This site on the catalytic subunit of bacterial molybdopterin synthase poses a problem of mixed chemistry. Aromatic rings, prolines and a methionine lie among hydroxyl groups, charged side chains and exposed backbone, spread over helices, strands and loops. A binder has to cover the nonpolar surface without stranding the polar groups beside it.

The target sequence: MTTTVHLSVQTDDFDPALEQARLSDNAAVGGVVTFTGLVRDNNLDDHVSGLYLEHYPGMTESALQTIIDEASERWSLYAVSVIHRVGQLHPTDRIVFVGTASAHRQDAFAACDFIMDYLKTRAPFWKKETTPEGDRWIEERQSDKDAAQRWQG

The starting design, a 70-residue minibinder: MPSQEFKEILAEAERLVEKGEFNEKSAIRIFKKAFASIQENGVPSAELMARFSEINKPYRDEILAEIEAQ

Predicted starting complex, target first:
């Protein structure tokens, strides 16, 4: 089965409605599941101007494609859309979109959850905060590592 | 040990730079090792990723071309 994939790592914002329309543009689709991740203000203190996302160009896209390929092997998916922003972001900005389309809702839900869990641990994005004293790195949370482990095997 | 294998890969790249032997061919080889390690063990710390990205920066275009050719 060939899954239609839209994959982009970009600085510009994206339109979730366009992505949802793209995911559902197939009469065989019975369920679409989407997730939109947003920058939360509780990750910023009073002196931080914003959140800067870095990535490793090429490696990032290859890692995301590998995750999508694995999801497509585990579930019958008609379409997958993955968009991740990089660069300067502020609270309420959209940061990531994952959408999956399948004949059945269980597959669409599972695949979306799988892709998000592995994205957080396998895709080389990292966060830098700019403060008056300089840049500092934000470390990955253990809960993200635990969530990804449930898909092993 | 999610970052131990990655630390060894980074150390190899750093040794090659110190010897003047880090070039397009070795940068691509090291990139492929790092990618495989990340797929198997997960992404290491932000500090390690930033250091790795910086050491490969002179060869980024060549690495991207190699990825696109495959």
């Amino acid at each position: 089965m060939t899954t239609t994939v839209h994959l982009s790592v970009q600085t510009d914002d994206f339109d979730p409605a366009l992505e949802q329309a793209r995911l559902s543009d197939n009469a065989a689709v019975g369920g679409v599941v989407t997730f939109t991740g947003l920058v939360r203000d509780n990750n910023l203190d009073d002196h931080v101007s914003g959140l800067y996302l870095e990535h490793y160009p090429g490696m990032t896209e290859s890692a995301l494609q590998t995750i999508i390929d694995e999801a497509s092997e585990r579930w019958s998916l008609y379409a997958v859309s993955v968009i991740h922003r990089v660069g300067q972001l502020h609270p309420t900005d959209r940061i990531v979109f994952v959408g999956t389309a399948s004949a059945h809702r269980q597959d669409a839900f599972a695949a979306c959850d799988f892709i998000m869990d592995y994205l957080k641990t396998r895709a080389p994005f990292w966060k830098k905060e700019t403060t008056p004293e300089g840049d500092r790195w934000i470390e990955e949370r253990q809960s993200d590592k635990d969530a990804a482990q449930r898909w092993q095997g | 040990m999610p970052s131990q294998e990655f630390k060894e890969i980074l150390a190899e790249a750093e040794r090659l730079v110190e010897k003047g032997e880090f070039n397009e061919k070795s940068a691509i080889r090291i990139f492929k090792k790092a990618f495989a390690s990340i797929q198997e063990n997960g992404v290491p710390s932000a500090e390690l990723m930033a250091r790795f990205s910086e050491i490969n920066k002179p060869y980024r275009d060549e690495i991207l071309a190699e990825i696109e050719a495959q």

Every structure and binding outcome here is a computational prediction, not a measurement.

At the start, the binder's helix 2 lays F31 against target Y56 and M59, and F35 against target M59, S62 and A63. In the following loop, binder V43 forms a backbone-to-backbone hydrogen bond with target T121. Helix 3 runs across target Y56, W126 and W137, and helix 4 reaches target P57 and G58. Each step modifies the best design so far, called the reference, and is compared with it.

## Step 1: F52W, R60H, I63E

Owing to F52W, R60H and I63E, the predicted complex weakens. In the reference, F52 on helix 3 rests on target Y56, while on helix 4 R60 lies against target P57 and I63 grazes target Y56. A larger ring or a new carboxylate could suit that surface poorly, but the variant cannot be placed reliably, so the cause stays open.

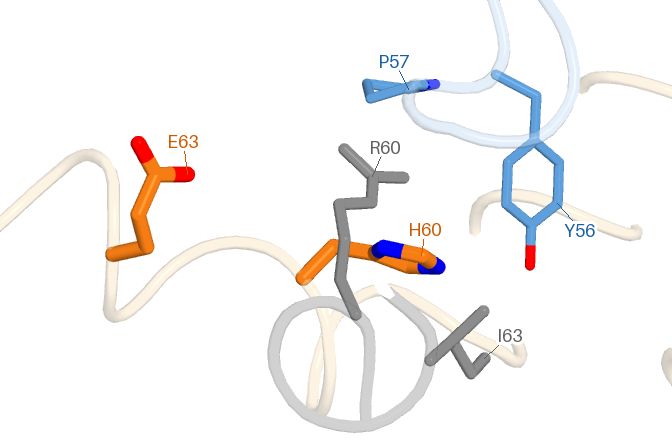
R60H and I63E near target Y56 and P57, with the variant laid onto the reference pose; old side chains are gray, new ones orange and target residues blue. The close-ups each come from a single predicted structure, whose polar contacts are dashed; only those that persist from model to model count as bonds in the text.

## Step 2: F35Y, A46V

The F35Y, A46V variant is dropped, as it is predicted to bind worse. F35Y adds a hydroxyl where helix 2 meets target M59, S62 and A63, and A46V adds a branch where helix 3 meets target W126 and W137. Either could cause crowding, though no dependable pose is available to show it.

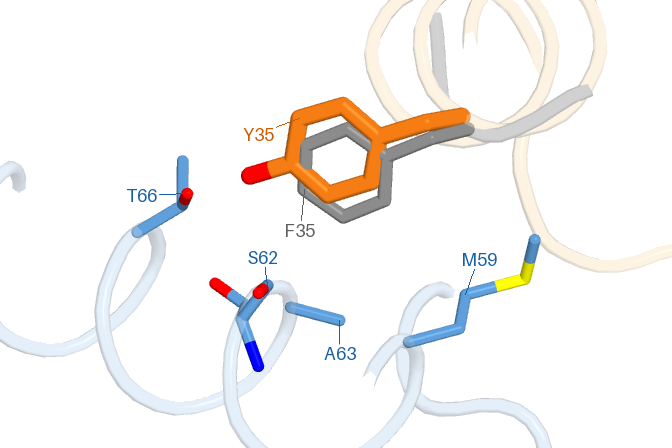
F35Y laid onto the reference pose, beside target M59, S62, A63 and T66.

## Step 3: K25A, A46G, S53Y

After K25A, A46G and S53Y, the binder is expected to hold the target more tightly, and all three changes carry forward. On helix 3, S53 touches target Y56 and W126, whereas Y53 lies against target Y56 and P57, good partners for an aromatic ring. G46 nearly lets go of target W126 and W137, while binder A50 gains contact with W126, suggesting that the helix resettles. Position 25 on helix 2 makes no lasting contact either way. The tyrosine is a plausible contributor, but its effect is not isolated.

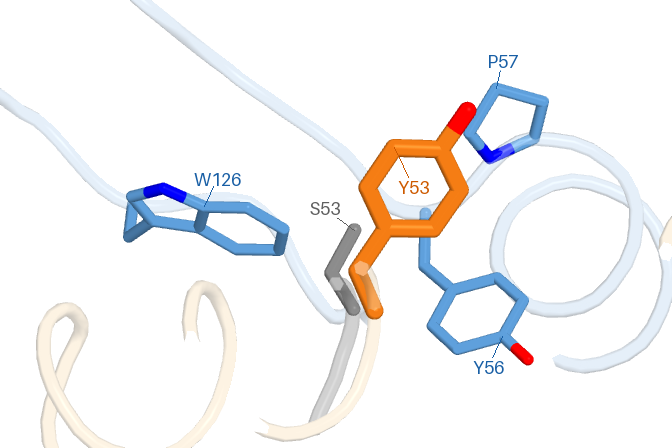
S53Y with target Y56, P57 and W126.

## Step 4: S45L

With S45L on the binder, predicted binding goes down. This loop serine only brushes target E139, and leucine presses against it. Putting hydrocarbon beside a carboxylate may hinder its hydration while offering little in return.

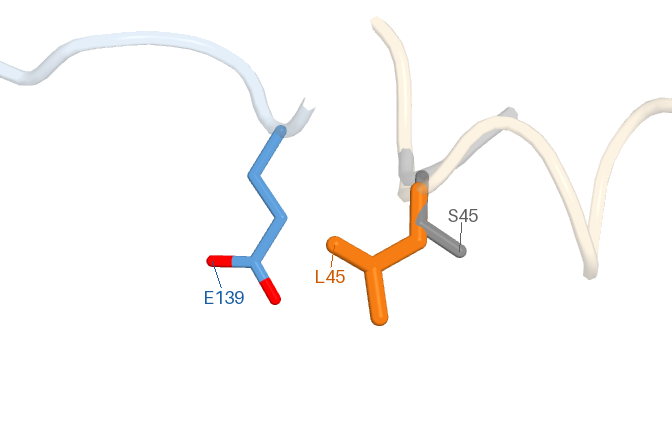
S45L beside target E139.

## Step 5: M49L

Carrying M49L, the binder is predicted to bind far worse than the reference. M49 on helix 3 sits against target Y56 and W126, and the leucine variant has no trustworthy placement. Both side chains are nonpolar and similar in size, so shape is the likely issue: slender, flexible methionine can follow aromatic surfaces where branched leucine may not fit. Its polarizable sulfur may also help.

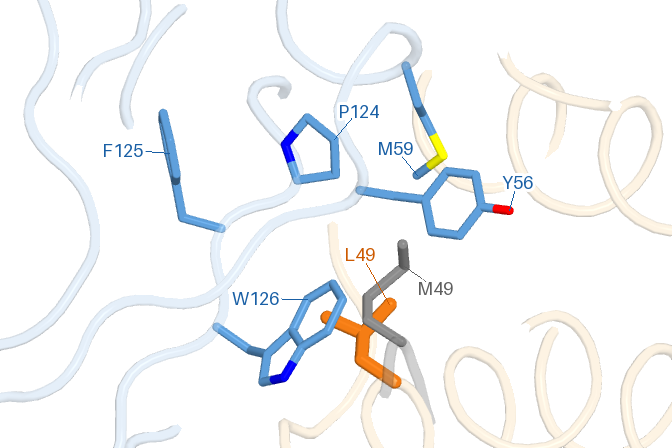
M49L with target Y56, M59, P124, F125 and W126.

## Step 6: F52L

Owing to F52L, the modelled complex strengthens greatly, and this becomes the reference. Both side chains reach from helix 3 to target Y56, and binder F31 now also meets target G58. The contacts alone hardly explain so large a gain. Perhaps the smaller leucine lets the binder seat better, which would agree with the poorer showing of the variant containing F52W.

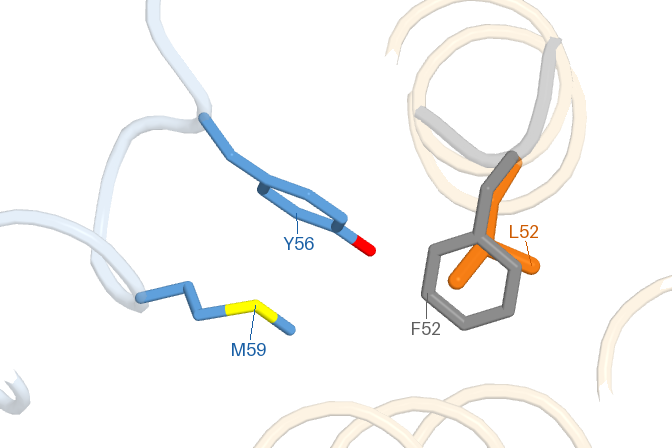
F52L beside target Y56 and M59.

## Step 7: F35D

The F35D variant is discarded, with far worse predicted binding. The phenyl ring on helix 2 covers target M59, S62 and A63, and aspartate retains only M59. Binder Q39 gains hydrogen bonds to target S62 and T66, and binder Y53 reaches target W126, but these do not compensate. The likely costs are lost nonpolar coverage and a charge placed against methionine.

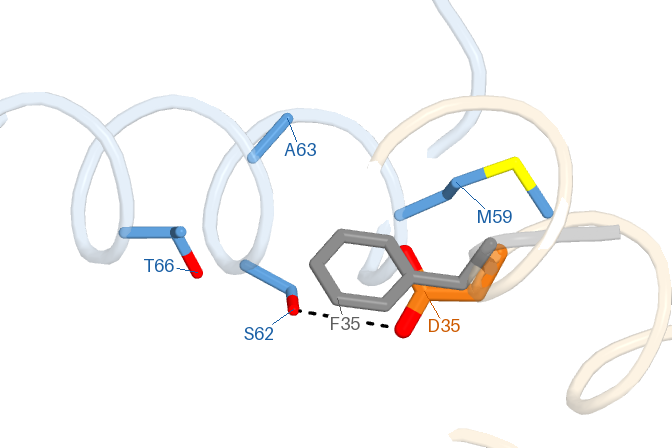
F35D with target M59, S62, A63 and T66.

## Step 8: Q39M, E47R

After Q39M and E47R, the binder grips more tightly in the prediction, and both changes join the reference. On helix 2, Q39 only skims target A63, T66 and R122, whereas M39 settles onto them. The backbones of binder I38 and M39 now also hydrogen-bond to target R122. On helix 3, R47 lies against target W137, which glutamate scarcely reaches. Methionine suits the nonpolar parts of its neighbours and arginine pairs well with an indole, so either change could contribute.

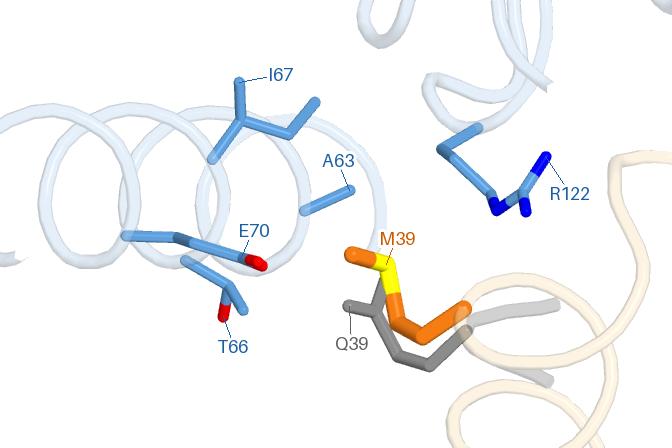
Q39M with target A63, T66, I67, E70 and R122.

## Step 9: M1G

M1G on the binder leaves computed binding flat and is not kept. Neither residue at the N-terminus makes a persistent contact with the target. Binder R47 loses its contact with target W137 in this model, hinting that this interaction is dispensable.

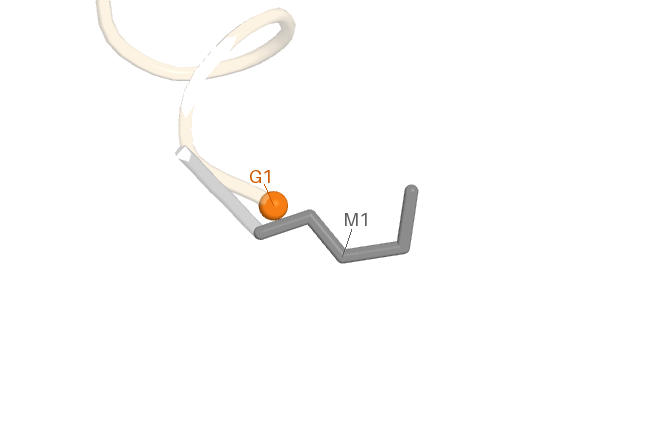
M1G, with no target residue near enough to draw.

## Step 10: I38Y, N41D, Y53V

Carrying I38Y, N41D and Y53V, the binder is expected to bind much worse. In the reference, I38 on helix 2 fits against target M59 and P124, N41 just reaches target R122, and Y53 on helix 3 covers target Y56 and P57. Tyrosine may be too large at 38 and valine too short at 53, but without a reliable pose these remain guesses.

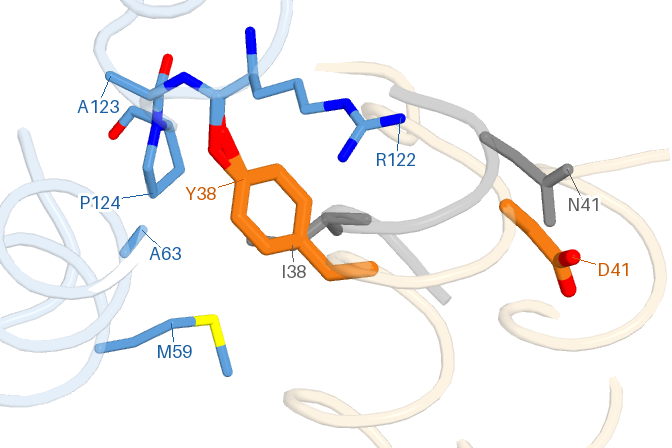
I38Y and N41D with target M59, A63, R122, A123 and P124.

## Step 11: A34Y, F35I, E40V

Owing to A34Y, F35I and E40V, the predicted complex weakens sharply and its geometry becomes uncertain. All three lie on helix 2. In the reference, A34 grazes target M59, F35 covers the target helix, and E40 lightly touches target R122 and Q152. Added bulk at 34 or the lost ring at 35 could spoil the fit, and beta-branched residues are also less favorable in a helix.

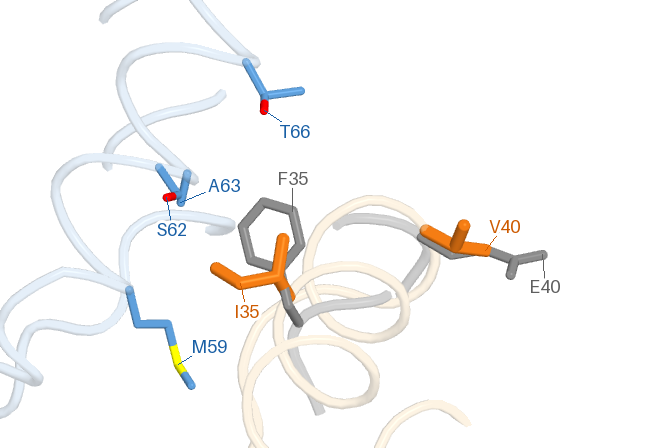
F35I and E40V with target M59, S62, A63 and T66.

## Step 12: A34G, V43F, L64F

The A34G, V43F, L64F variant brings no predicted gain or loss, so the reference stands. Position 34 still only grazes target M59. In the loop, F43 keeps the backbone bond to target T121 and the contact with P124, but trades valine's packing against T121, R122 and A123 for W126. On helix 4, F64 rests on target P57 and G58, which leucine hardly reaches, and binder M49 picks up target M59. These shifts may be individually neutral or may cancel.

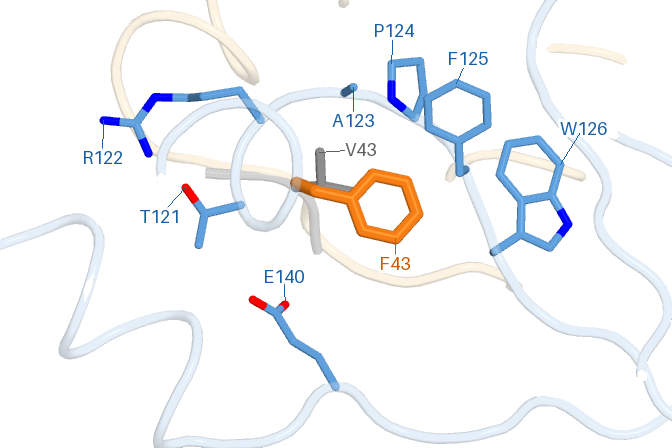
V43F with target T121 through W126 and E140.

## Step 13: P2S, M39Q, Y53A

After P2S, M39Q and Y53A, the binder is predicted to hold on more loosely. Q39 gives up methionine's close fit to target A63, T66 and R122, and the backbone bonds from binder positions 38 and 39 to R122 disappear. A53 keeps target Y56 but loses P57. On helix 1, S2 brushes target K145, where proline has no stable contact. The losses at 39 and 53 are the likelier causes, though their shares cannot be separated.

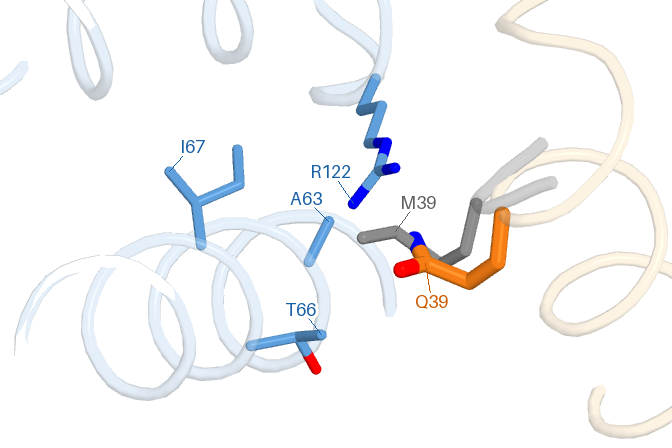
M39Q with target A63, T66, I67 and R122.

## Step 14: E40Q

With E40Q on the binder, modelled binding stays level, and the change is not retained. On helix 2, glutamate skims target R122 and Q152, and glutamine skims only R122. The negative charge apparently contributes little, despite the nearby arginine.

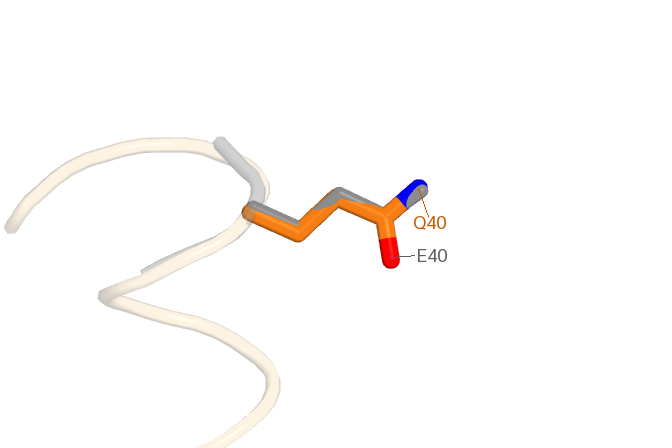
E40Q, with no target residue close enough to be shown.

## Step 15: F35Y, L64I

Carrying F35Y and L64I, the binder binds worse in the prediction. Y35 keeps the ring's contacts with target M59, S62 and A63, and adds hydrogen bonds to T66 and the backbone of S62. However, binder I38 and M49 both lose target P124, while I38 gains packing against target R122. On helix 4, I64 loses leucine's faint contact with target P57 and still grazes G58. Accommodating the hydroxyl may pull the binder away from P124. Both variants containing F35Y fare worse, although neither tests it alone.

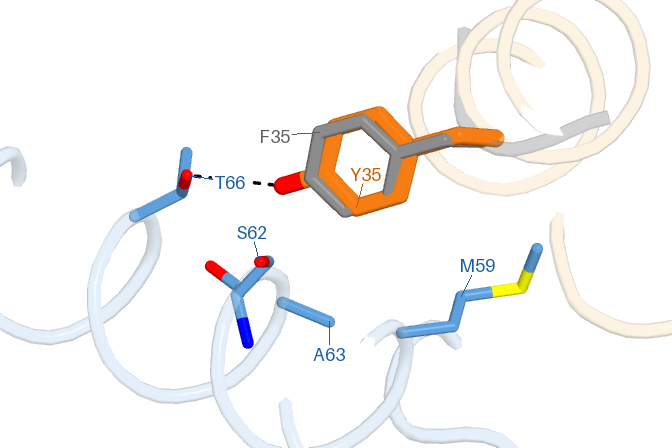
F35Y with target M59, S62, A63 and T66.

## Step 16: I67Q

With I67Q, the predicted complex holds about as well as before, and the reference keeps isoleucine. This helix 4 position exchanges packing against target G58 for a hydrogen bond to target S62. Near the binder's C-terminus, either kind of contact seems acceptable.

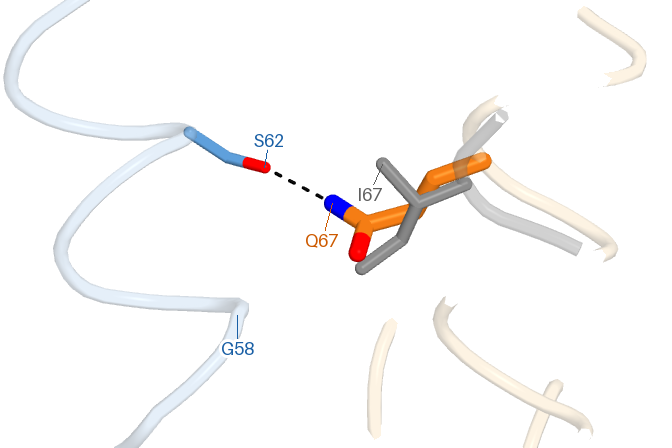
Binder I67Q beside target G58 and S62.

## Step 17: I38P, R47L, R60P

The I38P, R47L, R60P variant is dropped, with much poorer predicted binding and no dependable pose. In the reference, I38 contacts target M59, P124 and R122, R47 lies on target W137, and R60 meets target P57. Proline lacks the amide hydrogen that helical bonding needs, so distortion of helices 2 and 4 is a likely explanation. The effect of leucine at 47 cannot be read separately.

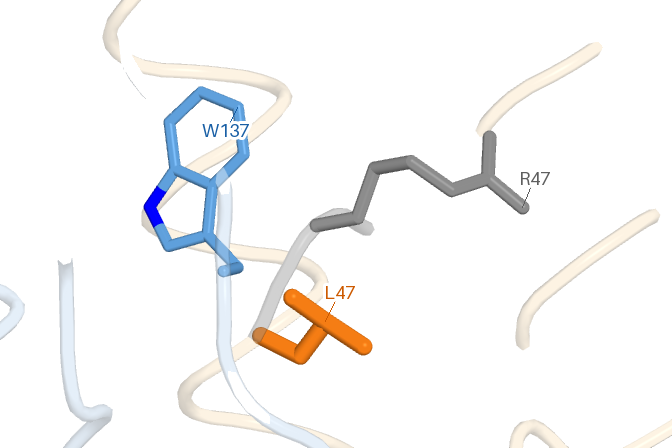
R47L laid onto the reference pose, beside target W137.

The best design overall is the one from step 8. It carries K25A, Q39M, A46G, E47R, F52L and S53Y, has a confidently modelled interface, and is predicted to bind far better than the start.

Its sequence: MPSQEFKEILAEAERLVEKGEFNEASAIRIFKKAFASIMENGVPSGRLMARLYEINKPYRDEILAEIEAQ

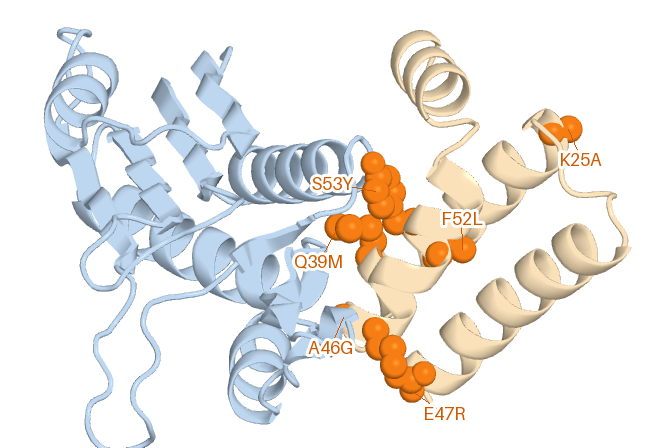
The whole final complex, with the target pale blue, the binder pale orange and side chains that differ from the start as orange spheres.

The predictions favor closely fitted nonpolar side chains across two adjoining patches. Around target M59, A63 and P124, helix 2 works best with F31, F35 and I38, together with methionine at 39 reaching target T66 and R122. Backbone hydrogen bonds from binder 38 and 39 to target R122, and from binder 43 to target T121, accompany that packing. Around target Y56, P57 and W126, helix 3 does best with flexible methionine at 49, compact leucine at 52 and tyrosine at 53, alongside small residues at 46 and 50 and a hydrogen bond from binder N56 to target Y56. The evidence is firmest at binder positions 35, 49 and 52, each changed alone. Support for 39, 46 and 53 comes from combined changes, and 31, 50 and 56 are never varied.

The predictions disfavor aspartate at binder position 35 and leucine at 45 or 49, and, less certainly, tyrosine at 35 and proline in the contacting helices. Binder positions 1, 40 and 67 tolerate the replacements tried. Extra hydrogen bonds bring no predicted advantage here when they come at the expense of the central nonpolar fit.